Mutations in a minibinder against a bacterial carrier domain-containing protein

The starting design was a 65-residue helical minibinder, modelled with its second helix lying against the target, a bacterial carrier domain-containing protein. All structures and outcomes here were computed, and none has been tested in the laboratory.

Target sequence: MDTDLNNISVKIKRELSDFLGIDMEDVDDETSLKEDLHMDPASITDYIEILSKAGFDTDRLDLTEIETFGDLLEALSSHT

Starting binder sequence: GSPRLESRAEIIAWARENAPDMPDYAAGYLLQWGLREGLSAEELVRRSPPRYADVIVRYYERLAA

Predicted complex (target, then binder):
Amino acid sequence: MDTDLNNISVKIKRELSDFLGIDMEDVDDETSLKEDLHMDPASITDYIEILSKAGFDTDRLDLTEIETFGDLLEALSSHT
Amino acid sequence: GSPRLESRAEIIAWARENAPDMPDYAAGYLLQWGLREGLSAEELVRRSPPRYADVIVRYYERLAA
């Protein structure tokens, strides 16, 4: 039986890399959305909309507190 | 004088009633960020997705009222 925990992290990363046109290996938990990936607020907002349409729960997401991909992953996966 | 600052929850509540096409994460991010950074409505519109330009202007107009 596949574990879904790793698949969730990979799916979120794939959506980001596809949105930006980069390789998934260029993104890790310490990668800053603003500083390393050069995302401005419009880009970050558009990416989160993509995740929302893919079925992720974005209702509790506070983007002002998210700097890195790891921050985002933790925020999206804190529904235990 | 301090500017009027609203909490994320207050901003989201306004947007749910006045801008139903703006999801919570966008309202709580863009509008709050604009206020915290001291951006004018025009500056925030330039840094936000174009589809939210009208909502941003309306939100700032409400704060001035």

Along binder helix 2, Y25 rested against target I48, E49 and T58 and hydrogen bonded to the E49 backbone, while Y29 met target P41, I44, L63 and T64. Binder L30 touched target P41 and T45, and W33 also lay against that proline. Binder D24 sat near the similarly charged target D59.

From helix 1, binder R8 formed a salt bridge with target D62 and a hydrogen bond to the backbone of target L61. Binder R47, in helix 3, shared a backbone hydrogen bond with target A42. In the following loop, binder P49 contacted target A42, T45 and D46, and binder R51 formed salt bridges with target D46 and E49. Each trial mutated the best binder so far, called the reference, beginning with this design.

1. Y25M/R51N was predicted to be severely damaging. It replaced the aromatic ring against target I48, E49 and T58 with a flexible chain, and removed the loop's positive charge facing target D46 and E49. The variant could not be placed reliably on the target and was dropped. Either loss may have contributed, and this trial could not separate them.

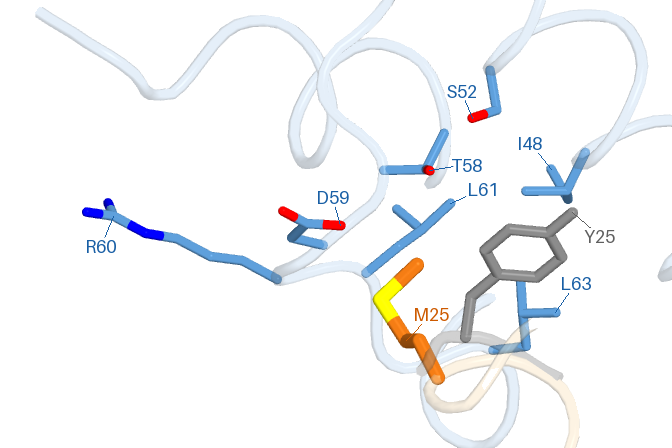
Y25M, with the variant laid onto the earlier design's pose, showing the old side chain in gray, the new one in orange and target residues including I48, S52 and T58 in blue. The close-ups each come from a single predicted structure, whose polar contacts are dashed; some don't hold up in repeat predictions, and the text doesn't count them.

2. Y29H was predicted to destabilize the complex greatly, and the reference stood. The helix 2 tyrosine had covered the largely nonpolar patch of target P41, I44, L63 and T64, whereas histidine gave no dependable binding arrangement. Its smaller, more polar ring probably suited this surface poorly.

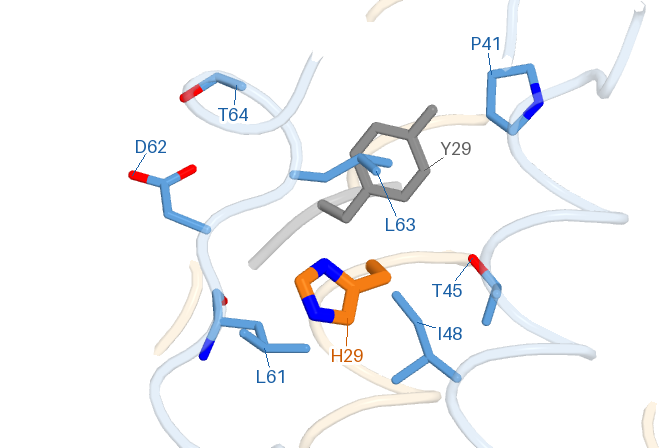
Y29H beside target residues including P41, L63 and T64.

3. W33Y was predicted to be advantageous and became the reference. Both rings lay against target P41 from helix 2, so the contacts did not explain the gain. The smaller side chain may have fitted more easily beside the proline.

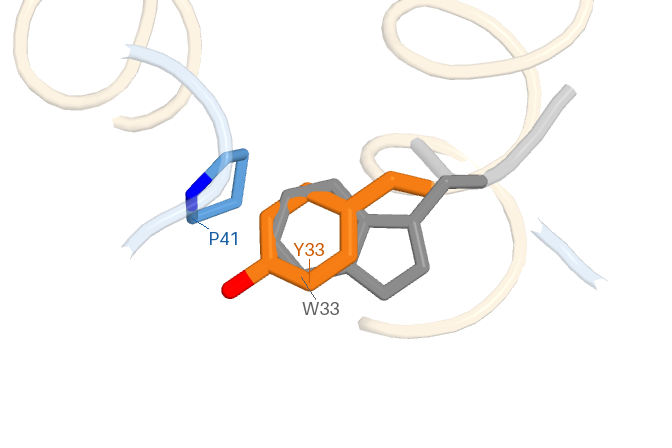
W33Y next to target P41.

4. With S2P, predicted binding was stronger, and the mutation joined W33Y in the reference. Neither residue made lasting contact with the target from the binder's N-terminal loop. Proline restricts the backbone and might have steadied the approach to helix 1, but no interface contact accounted for the result.

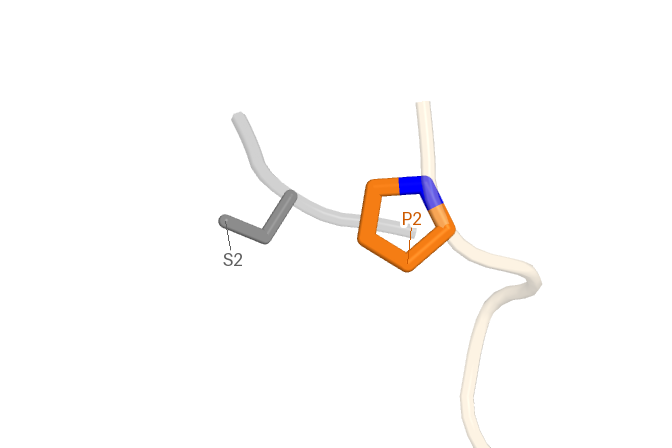
S2P, with the old binder laid onto the new pose and no target residue close enough to draw.

5. R51Q was predicted to diminish binding and was not kept. The loop arginine had paired with target D46 and E49, while neutral glutamine only grazed E49. This suggested that these acidic residues, about a helical turn apart, favor a positive partner over one that is merely polar.

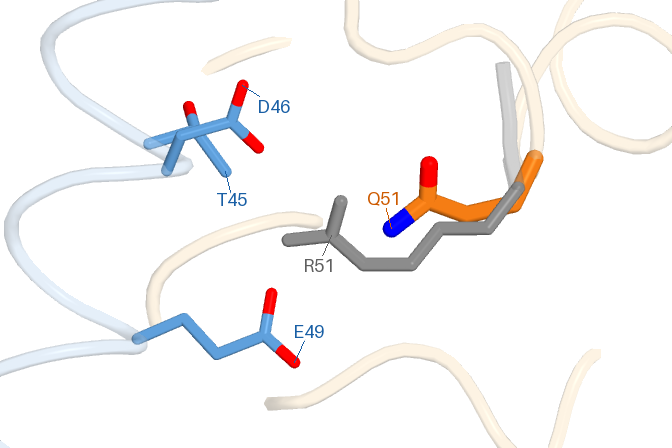
R51Q with target T45, D46 and E49.

6. Y29W gave much weaker predicted binding, so tyrosine stayed. Tryptophan retained the reference's contacts with target P41, I44 and L63, and added contact with T64 and a hydrogen bond to T45. These contacts did not explain the decline, although the bulkier ring may have strained the fit. Extra contacts alone were a poor guide to the outcome.

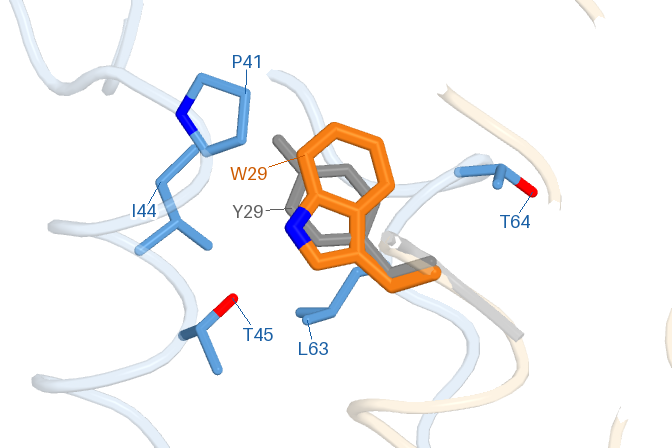
Y29W among target P41, I44, T45, L63 and T64.

7. Y29G/L30K was predicted to be highly damaging and was discarded. Binder Y29 had covered target P41, I44 and L63, with L30 alongside on target P41 and T45; afterward, the binder's position was uncertain. Glycine removes the ring and tends to loosen helices, while lysine brings charge to a mostly nonpolar contact. Either could have been responsible.

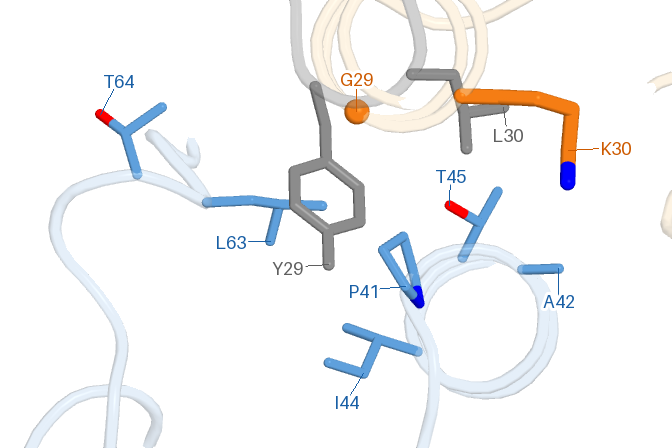
Y29G/L30K with target residues including P41, I44, T45 and L63.

8. Y33I/R47E was predicted to boost binding, and both mutations entered the reference. Binder I33 stayed against target P41, so that contact did not require an aromatic ring. Binder E47 kept the backbone hydrogen bond to target A42 and gained contact with P41, despite lying near the negative charge of target D40. Elsewhere, binder Q32 came to rest on target T64. Packing may have improved, but neither mutation could be credited alone.

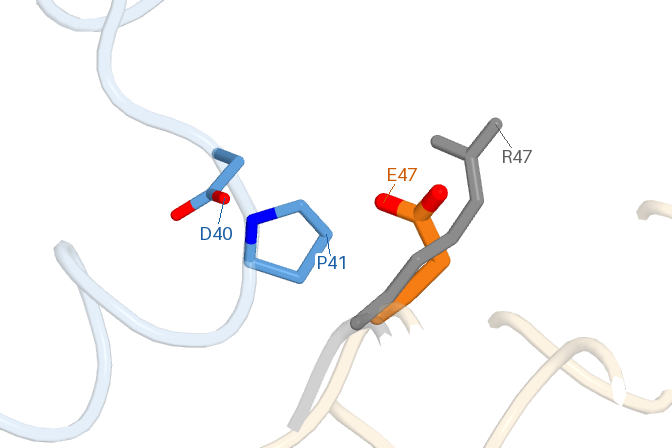
R47E beside target D40 and P41.

9. A13R was predicted to be tolerated, with essentially no change, and was not carried forward. Neither alanine nor arginine consistently reached the target from this helix 1 position, so the added charge apparently found no acidic partner there.

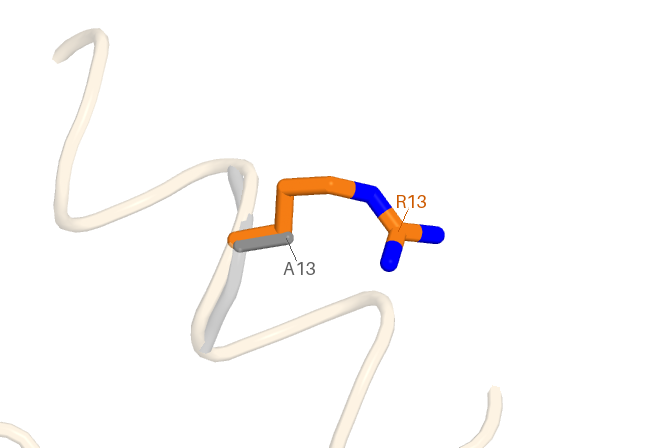
A13R, with no target residue near enough to be shown.

10. L30F was predicted to destabilize the complex severely, and leucine was retained. In the reference it touched target P41 from helix 2, but phenylalanine left no trustworthy bound model. Since both are hydrophobic, the likelier problem was the size or shape of the rigid ring.

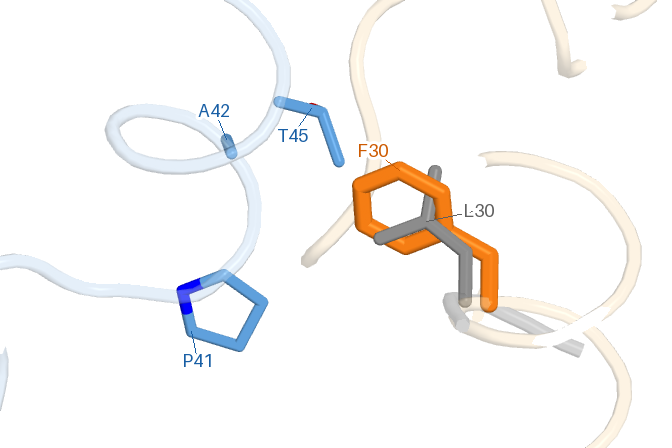
L30F near target P41, A42 and T45.

11. Y25I made predicted binding far weaker and was set aside. The reference tyrosine lay against target I48 and T58, and the isoleucine variant had no well-defined placement. Hydrophobic character alone seemed insufficient, perhaps because a short, branched chain could not reproduce the ring's reach and flat face.

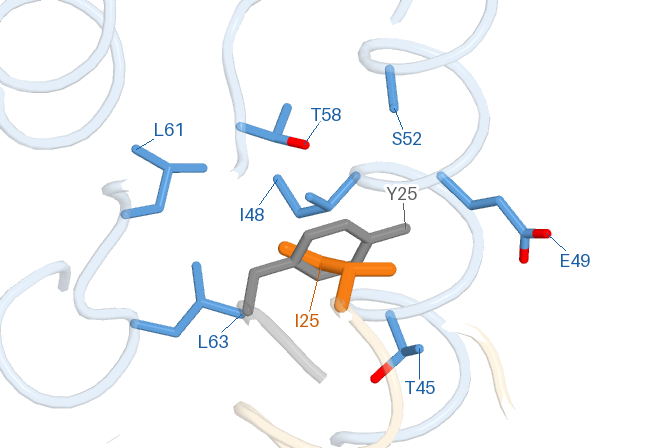
Y25I with target residues including I48, E49 and T58.

12. Y25R was predicted to diminish binding sharply, leaving the reference unchanged. With arginine replacing the ring on target I48 and T58, no reliable complex emerged. Target E49 and D59 were nearby, but a positive charge apparently could not make up for the tyrosine's packing.

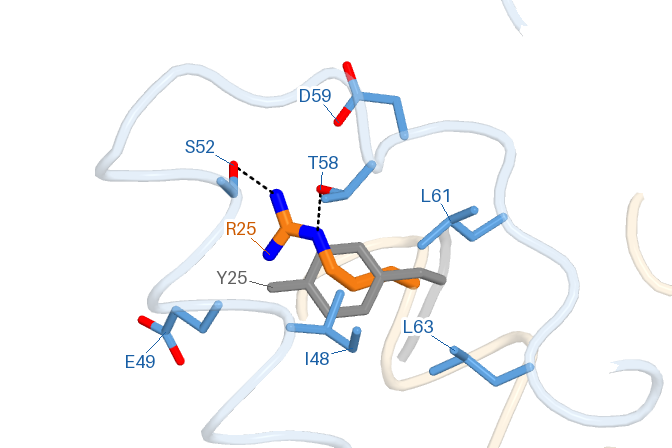
Y25R with target residues including I48, E49, T58 and D59.

13. E47I left predicted binding about the same, and glutamate remained. Isoleucine preserved the contact with target P41 and the backbone hydrogen bond to A42 while removing the like charge near target D40. That repulsion therefore seemed to cost little, and a bond between backbones can survive very different side chains.

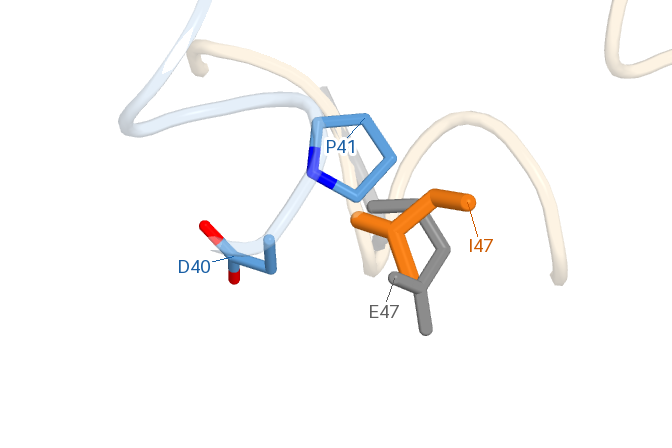
E47I alongside target D40 and P41.

14. S48V was predicted to be damaging and was not adopted. Both residues only brushed target A42, and binder E47 no longer sat close to target D40, neither of which explained the loss. Branched valine may have disturbed the binder loop that carries P49 and R51.

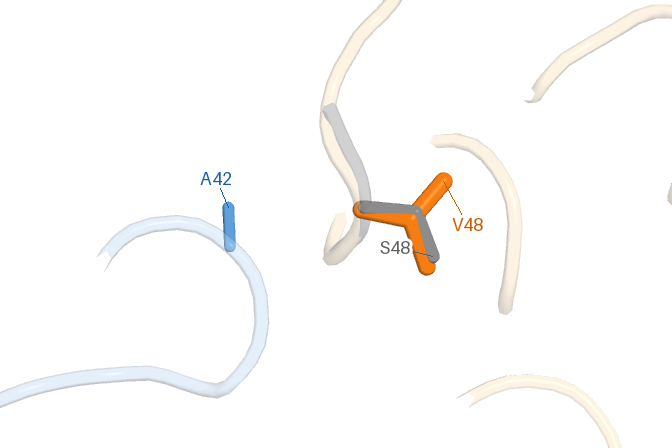
S48V next to target A42.

15. Y25H gave weaker predicted binding, and the reference held. Histidine kept contact with target I48, lost T58 and picked up E49 and L63. Binder P23 also touched target E49, and binder Y52 hydrogen bonded to it. The smaller ring supported a bound arrangement, but these new contacts apparently did not compensate for losing tyrosine.

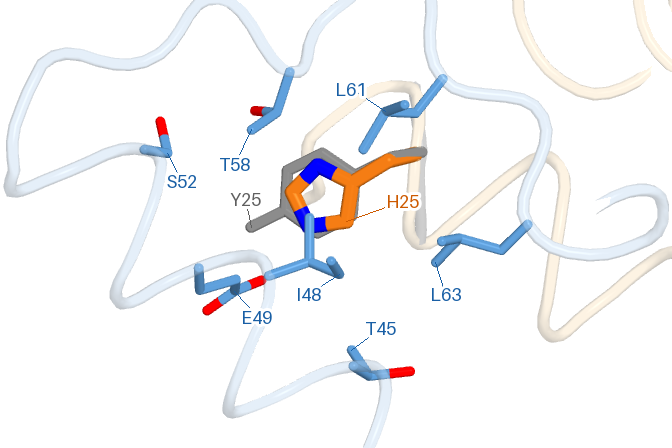
Y25H among target residues including I48, E49, T58 and L63.

16. Y25T was predicted to destabilize the complex and was not retained. Threonine contacted target D59 and L61 in place of I48 and T58. Binder P23 and Y52 both settled against target E49, with Y52 also forming a hydrogen bond. This rearrangement may have softened the loss, though it was unclear why threonine allowed it when the similarly branched isoleucine did not.

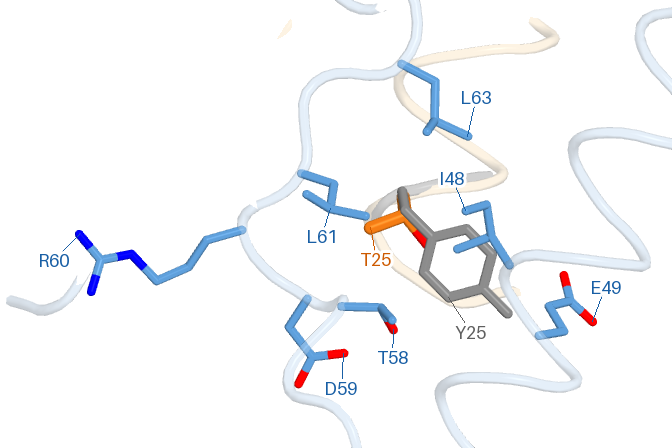
Y25T among target residues including I48, T58, D59 and L61.

The best design came from trial 8 and carried S2P/W33I/R47E relative to the start. Its predicted binding was much stronger than the starting design's, and its interface was modelled with confidence.

Final binder sequence: GPPRLESRAEIIAWARENAPDMPDYAAGYLLQIGLREGLSAEELVRESPPRYADVIVRYYERLAA

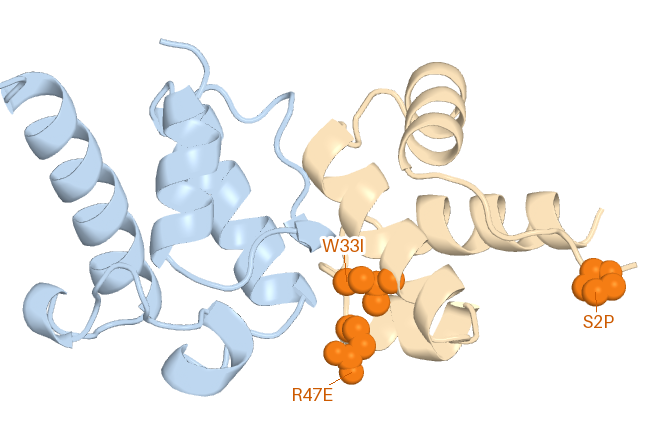
The whole final complex, with the target in pale blue, the binder in pale orange and the side chains that differ from the start as orange spheres.

For this target, the predictions favored a helix presenting closely fitted side chains to a mostly nonpolar surface: binder Y25 on target I48 and T58, binder Y29 on target P41, I44, L63 and T64, and binder L30 on target P41. Every replacement tried at those positions was unfavorable, although some were tested only in pairs. Around them, the predictions favored a positive residue at binder position 51, facing target D46 and E49. Binder R8 on target D62 and binder P49 on target A42 and T45 persisted in the final model, but neither was tested by mutation.

There was more freedom at binder position 33, where the preferred designs placed something smaller than tryptophan against target P41, and at position 47, where arginine, glutamate and isoleucine all kept the backbone bond to target A42. Proline was favored at binder position 2, without steady target contact. The predictions argued against shrinking or enlarging the ring at binder position 29, trading Y25 for an aliphatic, charged or smaller polar residue, putting phenylalanine at 30 or valine at 48, and neutralizing R51.